The target is the transposase for insertion sequence element IS21-like C-terminal domain-containing protein.

Target sequence: MRWNGGCGPPRVDRYSRITVKMCSYSVPVRFIDRKVTVHLTGDTLVVFDNRREIARHARLAGRGQERLVLDHYLEVLLRKPGALDRSEALHQARTEGTFTTEHEAFWALAQQQLGEIEGTKALVRVLLLHRHQQHADVIAGLRAAVALGTCSDDVVALEARKAAQAAGRAPTVTATPAPPDQTDPLSPQMPQVSHLTSRRLAQPLPDDARPLPRLEQWDELLQLRRKDSP

Starting nanobody, numbered sequentially rather than by an antibody scheme: QVQLVESGGGLVQAGGSLRLSCAASRSNVIIVYMGWYRQAPGKQRELVADISSFGYARYADSVKGRFTIARDNAKNTAYLQMNSLKPEDTAVYYCNALIIRGGLSELWGQGTQVTVSS

Predicted starting complex, target first:
């Protein structure tokens, strides 16, 4: 059932959240300031931009509760990776079990090999893989990369594809929306992994080129935790 | 070969405190998590607390607010401060570590008895 908070469709606030029945729910940061459509179905809250689902949450009970989904913040975290460790979204992902021991191991390895900032960027790029590959396959890829002693997100993606094939699943079609160009001889036909050109590693975000929020908002967006709670 | 060296158990009255220590025997190992499990007679082993190399700590619900885990990465050592101990905390406490050695490997200590008298 479509929910309308009495004043028309809810608008995503500057913290990348909507409020529904006294509880807050995150949406992807690129939708800040947009009006969105909310559907409540049983125990589920689904958020749409036009007809496209952009967020899905279990409904929260009570008042003043908040659910943040780590995937909604990944683009900001690529720009400010040092904030990941203290972010509320990561804390909730750990609590829910979606950020697993395999993620922790890969992150520890990546920091040892690349340092804190670059190691965390490698982890965030792995977190982006969950958008296009099944969770179990990405976890298998993380485990394989750790066993190989590598912190490459490209290796995680490759090993995740191998795990999907071994399980008999069809490869996930990562439709890079091909612009309608004819076979361009300059179109990258990648016979091997192309390493480290920022042009090639900056894959287009799916279907969305909207600018990210301004940097001074990011600490508030990420709701950084100040201390461990025992 | 990496081994976990435990210390700090014993007998204490209810309301008292104990501090457990666990050190890994080599400094060149990546330790993803260090922490403690406990097992009381007739019960299954349960996680008490662990802590990642990043300082992220997890606690069993039964010990939240009373126990604090900390980690010194330079010494590959974890510490469990146990305050406000109850007779229900009586158990053998096992140090546990998850390490990277050609893949993920799990290590266990020999266990330390903690007894809380009423």
């Amino acid at each position: 059932m479509r929910w309308n908070g009495g004043c028309g469709p809810p608008r995503v606030d500057r913290y990348s959240r909507i409020t529904v029945k006294m509880c807050s729910y995150s949406v992807p940061v690129r939708f800040i300031d947009r009006k969105v459509t909310v559907h409540l179905t049983g125990d589920t809250l689904v958020v749409f931009d036009n007809r496209r689902e952009i967020a899905r949450h279990a409904r929260l009970a009570g008042r003043g509760q908040e659910r943040l989904v780590l995937d909604h913040y990944l683009e900001v975290l690529l720009r400010k990776p040092g904030a990941l460790d203290r972010s509320e979204a990561l804390h909730q992902a750990r609590t829910e079990g979606t950020f697993t021991t395999e993620h922790e191991a890969f992150w520890a390895l990546a920091q040892q090999q690349l340092g804190e900032i670059e190691g965390t960027k490698a982890l965030v790029r792995v977190l982006l893989l969950h958008r296009h590959q099944q969770h179990a396959d990405v976890i298998a890829g993380l485990r394989a990369a750790v066993a190989l002693g590598t912190c490459s997100d490209d290796v995680v993606a490759l090993e995740a594809r191998k795990a999907a094939q071994a399980a008999g699943r069809a490869p996930t079609v990562t439709a890079t929306p091909a612009p309608p160009d004819q076979t361009d001889p300059l179109s990258p036909q990648m016979p091997q992994v192309s390493h480290l050109t920022s042009r090639r590693l900056a894959q287009p975000l799916p279907d969305d080129a909207r600018p990210l929020p301004r940097l001074e908002q990011w600490d508030e967006l990420l709701q950084l935790r100040r201390k461990d709670s025992p | 070969q990496v081994q976990l060296v435990e210390s700090g158990g014993g007998l204490v009255q209810a309301g008292g405190s104990l501090r457990l220590s666990c050190a890994a025997s080599r400094s060149n190992v990546i330790i993803v998590y260090m922490g403690w499990y406990r097992q009381a007679p007739g019960k299954q082993r349960e996680l008490v607390a662990d802590i990642s190399s990043f300082g992220y700590a997890r606690y069993a619900d039964s010990v939240k607010g009373r126990f604090t885990i900390a980690r010194d990465n330079a010494k590959n050592t974890a510490y469990l401060q146990m305050n406000s101990l109850k007779p229900e905390d009586t158990a053998v406490y096992y140090c546990n570590a998850l390490i990277i050695r050609g893949g993920l490997s799990e290590l266990w200590g020999q266990g330390t008895q903690v007894t809380v008298s009423s």

All structures and binding outcomes here are computed predictions, and none has been measured in an experiment.

Would the binder be predicted to bind better or worse after I30→A + F54→Y + Y56→V? Far worse, so the starting design remains the template, the best design so far, on which each trial builds. In the template, I30 of CDR1 rests against target A108, L109 and Q112, while in CDR2, F54 lies on target W107, A108 and Q111 and Y56 on target R94. The variant has no reliable pose. Shrinking side chains probably costs buried surface, but this trial cannot single out one swap.

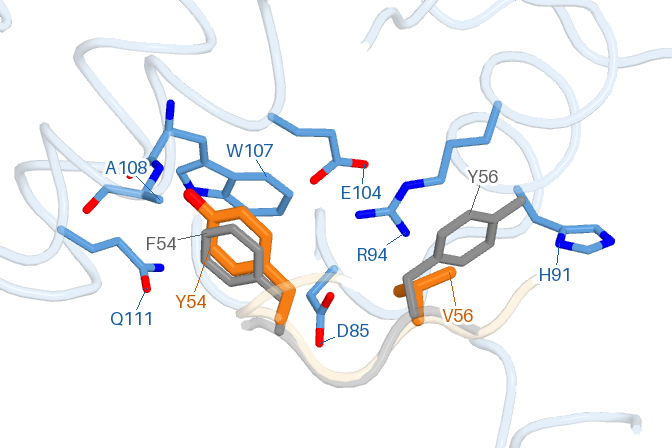
F54→Y and Y56→V are laid onto the earlier pose near target R94, W107 and Q111, with old side chains gray, new ones orange and target residues blue. These views use one predicted model apiece and draw its polar contacts as dashes; the description keeps to bonds found in a majority of the models.

What is the predicted verdict on Y33→T? Neutral, and the template stays. Y33 in CDR1 leans on target E104, whereas the smaller threonine makes no lasting contact with the target. The ring seems to contribute little overall.

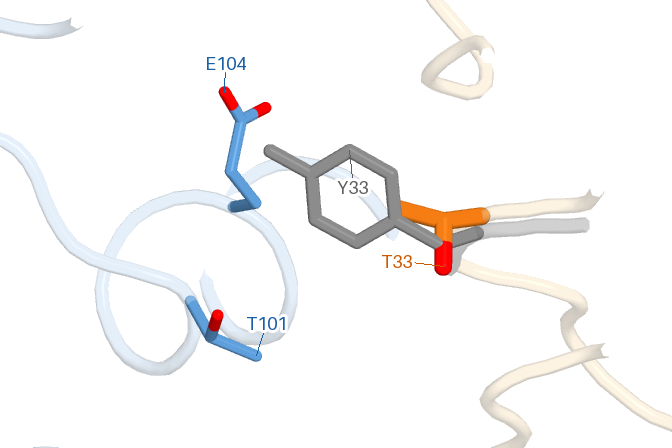
Y33→T is shown with target T101 and E104.

Is predicted binding increased, decreased or unchanged by Y33→I? Increased, and this variant becomes the template. Isoleucine gives up the tyrosine's contact with target E104 and only grazes target T101. Elsewhere, binder Y56 now packs against target H91 and hydrogen-bonds to it. A compact hydrophobic side chain may let the neighboring loops settle better, an advantage the smaller, more polar threonine did not offer.

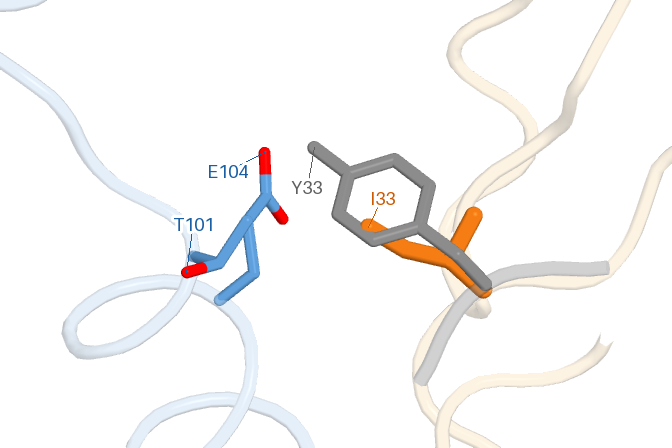
Y33→I is shown with target T101 and E104.

Does S52→H help, hurt or make no difference in the prediction? It hurts badly and is dropped. S52 in CDR2 only brushes target R94 and E104. Histidine packs against E104 and hydrogen-bonds to it, and binder V32 gains contact with target A108, but binder Y56 stops packing on target H91. The ring may be too bulky here, so a new hydrogen bond is no guarantee of a better design.

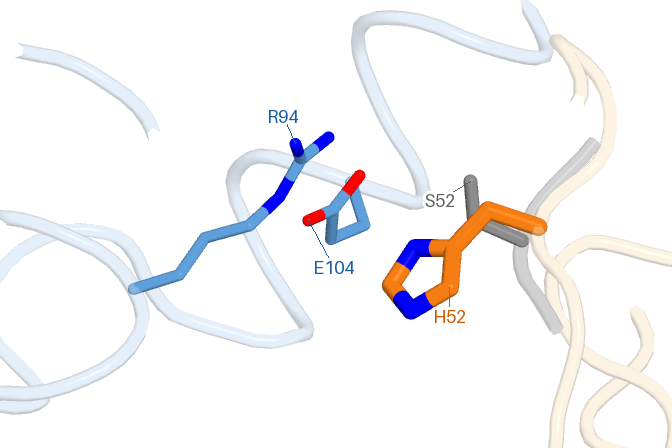
S52→H is shown with target R94 and E104.

Is the V32→K + F54→Y variant expected to be better than the template, worse or the same? Much worse, with no dependable pose. In the template, V32 of CDR1 sits against target E104 and A105, and F54 against target W107 and Q111. Lysine might seem a natural partner for glutamate, but a long, charged chain may fit poorly where valine lies close to the helix. F54→Y has now appeared in two poor variants, never alone, so its share is uncertain.

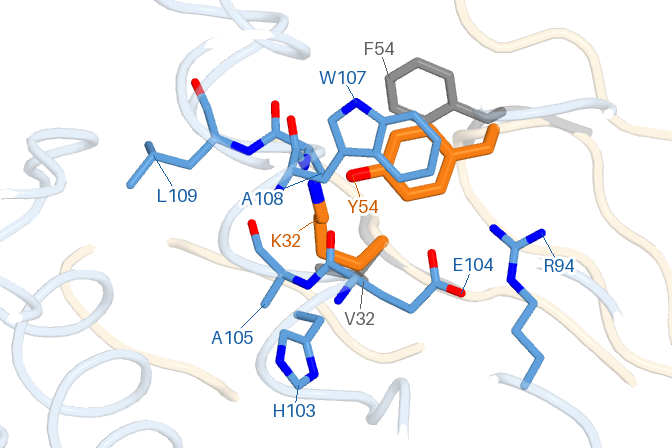
V32→K and F54→Y are laid onto the earlier pose near target E104, A105 and W107.

Should we expect stronger or weaker binding after G103→Y + L104→V? Far weaker, and the template is unchanged. In CDR3, G103 just reaches target A147 and L104 packs against target A105. The variant cannot be placed with confidence. Tyrosine could crowd the loop or remove flexibility that glycine provides, and valine could be too short to do leucine's job.

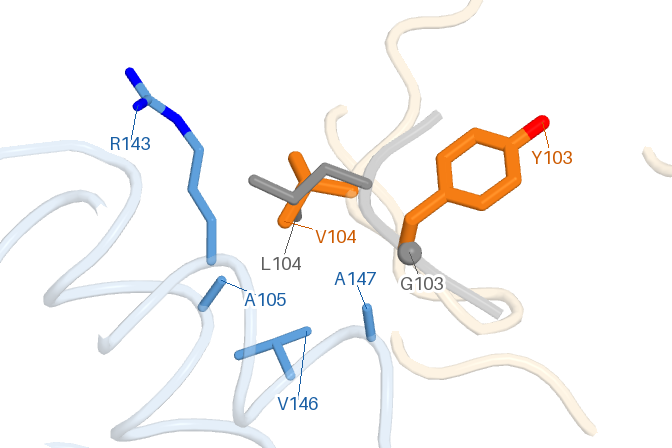
G103→Y and L104→V are shown with target A105, R143, V146 and A147.

What verdict does the prediction give on L98→Y? Beneficial, so Y98 joins I33 in the template. Both leucine and tyrosine at this CDR3 position press against target T101. What changes is that binder L104 now also packs on target T101 and E102. The larger ring plausibly supports the loop in a shape that brings L104 closer to the helix.

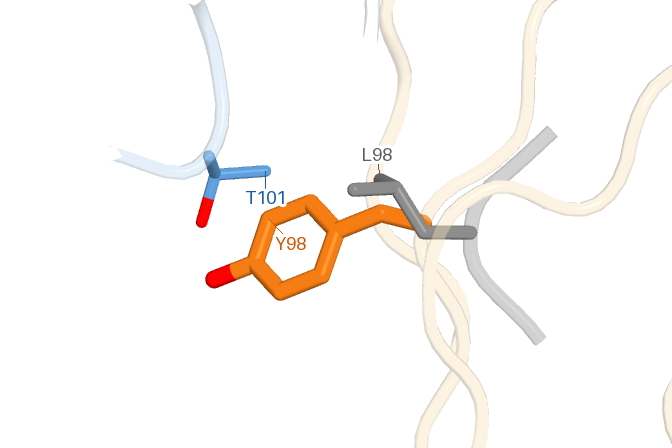
L98→Y is shown with target T101.

How should the modelled effect of I33→Y be classed: increased, decreased or unchanged binding? Sharply decreased, so I33 stays. In the current template, isoleucine packs on target E104. The restored tyrosine does too and adds a hydrogen bond to it, but binder L104 loses its hold on target E102 and A105. As in the earlier comparison, isoleucine beats tyrosine, possibly because the ring disturbs the seating of nearby loops.

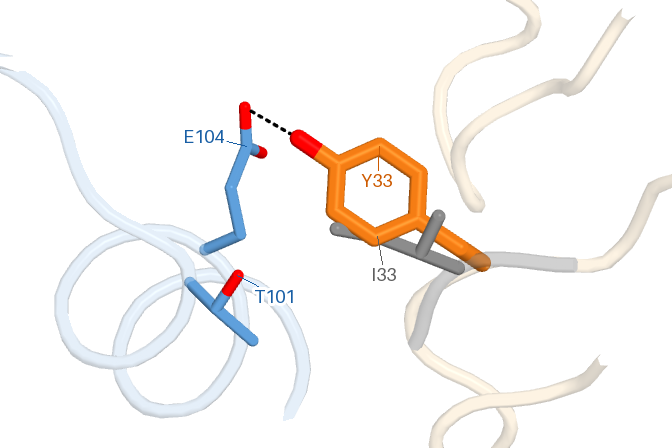
I33→Y is shown with target T101 and E104.

How does I33→G + S52→T rate in the prediction: helpful, harmful or neutral? Very harmful, and neither swap is kept. Glycine loses the contact I33 made with target E104. T52 touches E104 as lightly as serine did and also brushes target R94. Binder Y56 gains packing against target D85 and R86 but loses its hydrogen bond to target H91. A gap at 33 or extra bulk at 52 could be responsible.

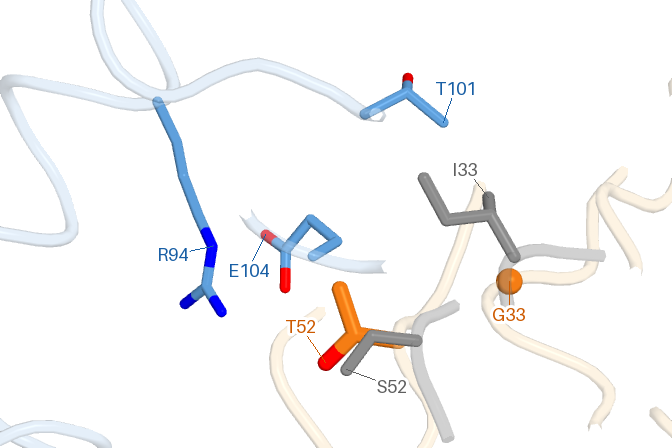
I33→G and S52→T are shown with target R94, T101 and E104.

Is I30→A predicted to be better, worse or the same for binding? Far worse, leaving the template as it is. I30 nestles against target L109 and Q112, and with alanine there is no trustworthy pose. Because this swap comes alone, it marks I30 as a likely hydrophobic anchor that a methyl group cannot replace. It might also be enough to explain the first trial.

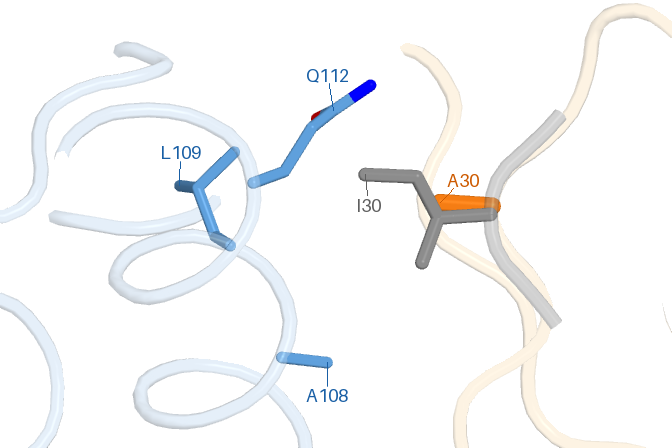
I30→A is laid onto the earlier pose beside target A108, L109 and Q112.

Would modelled binding be better or worse after G103→S? Neither: it should be similar, and the template keeps glycine. G103 skims target V146 and A147, while serine packs against A147. The position evidently has room for a small side chain, though the closer contact brings no clear gain.

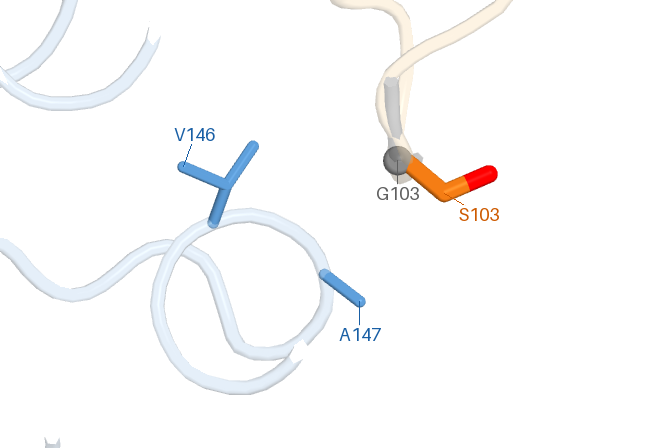
G103→S is shown with target V146 and A147.

What is the computed verdict on A57→I + R101→Q? Beneficial, and both swaps enter the template. Neither binder position, 57 in CDR2 or 101 in CDR3, holds a steady contact with the target before or after, so the contacts do not explain the gain. Altered loop shape or the removal of a positive charge could matter, but neither swap is tested alone.

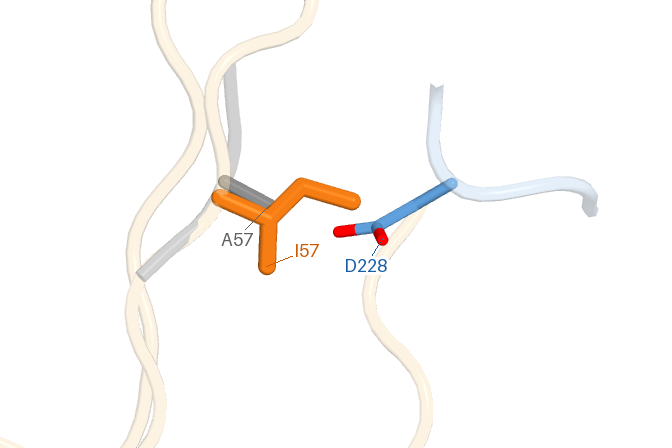
A57→I is shown with target D228.

Does G103→Y + L104→I increase predicted binding, decrease it or leave it unchanged? It decreases it greatly, and the pair is discarded. Where G103 skimmed target V146 and A147, tyrosine only skims A147. I104 keeps the leucine's contacts with target E102 and A105 but trades T101 for V146, and binder F54 comes away from target A108. Both trials with Y103 fare poorly, but both also put a beta-branched residue at 104, so the cause remains open.

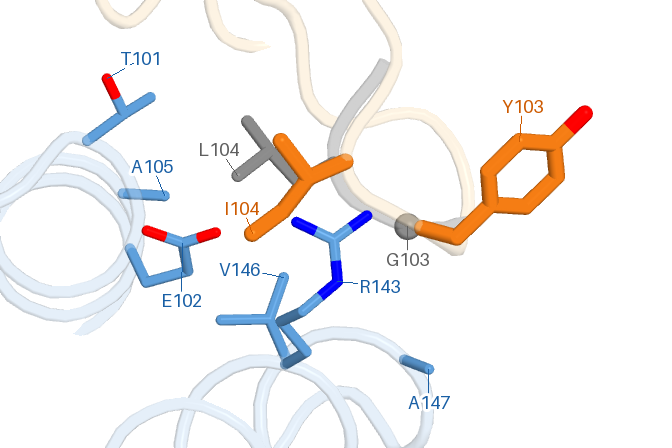
G103→Y and L104→I are shown with target T101, E102, A105, V146 and A147.

Is S53→K rated as helping, hurting or neutral for modelled binding? Neutral, so it is not carried forward. S53 in CDR2 hardly reaches target A108, while the longer lysine lies against it. Binder Y56 meanwhile moves its hydrogen bond from target H91 to target T95. The position tolerates a long side chain, and the changes appear to amount to an even exchange.

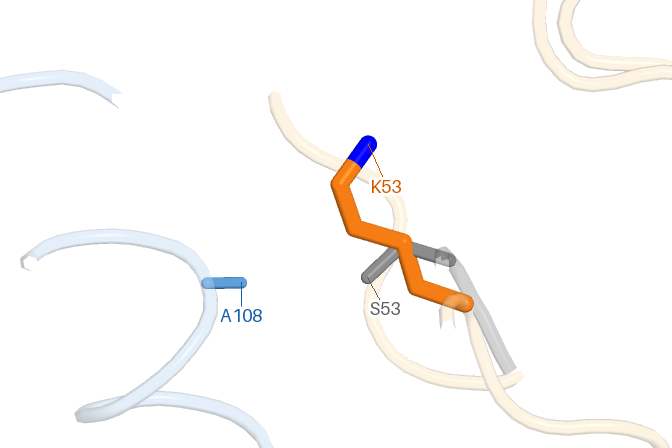
S53→K is shown with target A108.

Does the Y56→N + G103→R variant come out better, worse or the same in the prediction? Much worse, and the template holds. Y56 packed against target H91 and R94 and hydrogen-bonded to H91. In the variant the binder shifts, and N56 instead forms a backbone hydrogen bond with target Q112. R103 brushes target T101 rather than V146 and A147, and binder F54 leaves target A108. Losing the ring at 56 or crowding 103 could each unseat the binder.

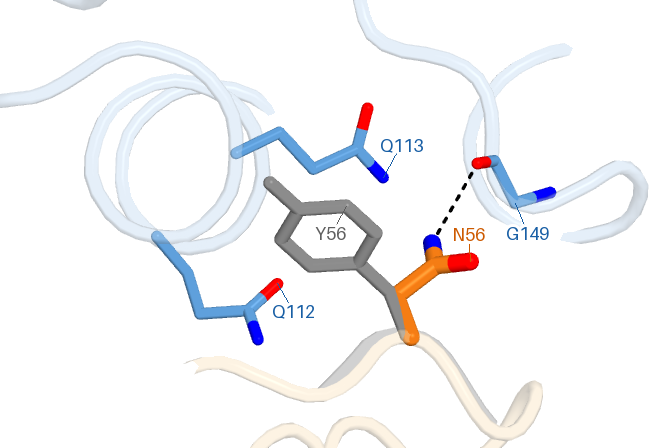
Y56→N is shown with the old binder laid onto the new pose, near target Q112, Q113 and G149.

Is the binder expected to do better or worse after S105→L? Neither, it should be about the same, so S105 remains. This CDR3 position makes no consistent contact with the target as serine or as leucine. Added hydrophobic surface presumably earns nothing without a partner to cover.

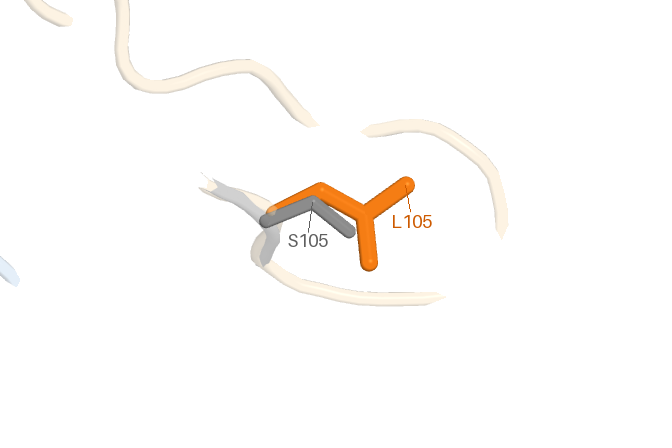
S105→L is shown, with no target residue close enough to be drawn.

What is the predicted verdict on S52→G + S53→N + F54→H? Beneficial, and the variant becomes the template. G52 gives up the serine's faint contacts with target R94 and E104. N53 replaces a light touch on target A108 with a backbone hydrogen bond to target R94. H54 keeps the phenylalanine's packing on target W107 and Q111, exchanges A108 for D85, hydrogen-bonds to Q111 and makes a backbone hydrogen bond with R94. Binder Y56 loses its hydrogen bond to target H91.

Histidine offers a flat ring along with polar atoms, which suits a patch that mixes tryptophan with polar residues, and glycine may give the loop room to approach. The credit belongs to the three swaps together.

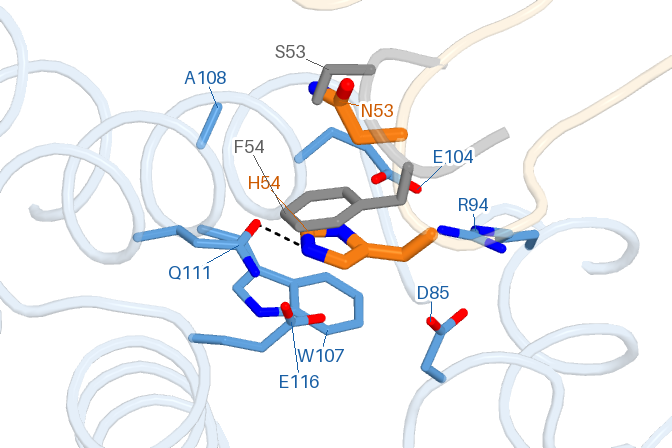
S53→N and F54→H are shown with target D85, R94, W107 and Q111.

This design is the best overall. It carries Y33→I + S52→G + S53→N + F54→H + A57→I + L98→Y + R101→Q, has a confidently modelled interface and is predicted to bind far better than the starting nanobody.

Final sequence: QVQLVESGGGLVQAGGSLRLSCAASRSNVIIVIMGWYRQAPGKQRELVADIGNHGYIRYADSVKGRFTIARDNAKNTAYLQMNSLKPEDTAVYYCNAYIIQGGLSELWGQGTQVTVSS

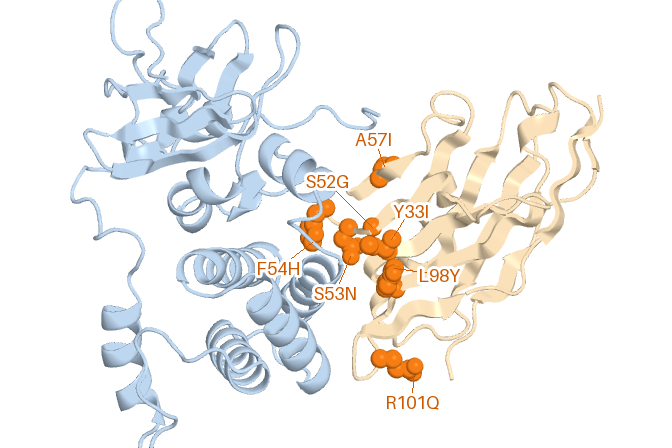
The whole final complex is shown with the target pale blue, the binder pale orange and the side chains that differ from the start as orange spheres.

The predictions favor a binder that lays hydrophobic side chains along the target helix spanning T101 to Q112. Binder I30, against target L109 and Q112, has the clearest support as an anchor. Binder V32 covers target E104 and A105, I100 covers A105 and V146, and L104 covers T101, E102 and A105, although none of these three is changed alone. Isoleucine is preferred at binder position 33, and tyrosine at 98 against target T101.

Around target D85, R94, W107 and Q111, the predictions favor rings combined with hydrogen bonding: binder G52, N53 and H54 as a set, with Y56 resting on target R94. They also favor binder I57 and Q101 as a pair, for reasons the contacts leave unclear.

They disfavor trimming binder I30 to alanine and placing tyrosine at 33 or histidine at 52, even when the ring gains a hydrogen bond to target E104. Lysine at 32, tyrosine at 54, loss of the ring at 56, large residues at 103 and beta-branched ones at 104 also call for caution, though each appears only alongside other swaps.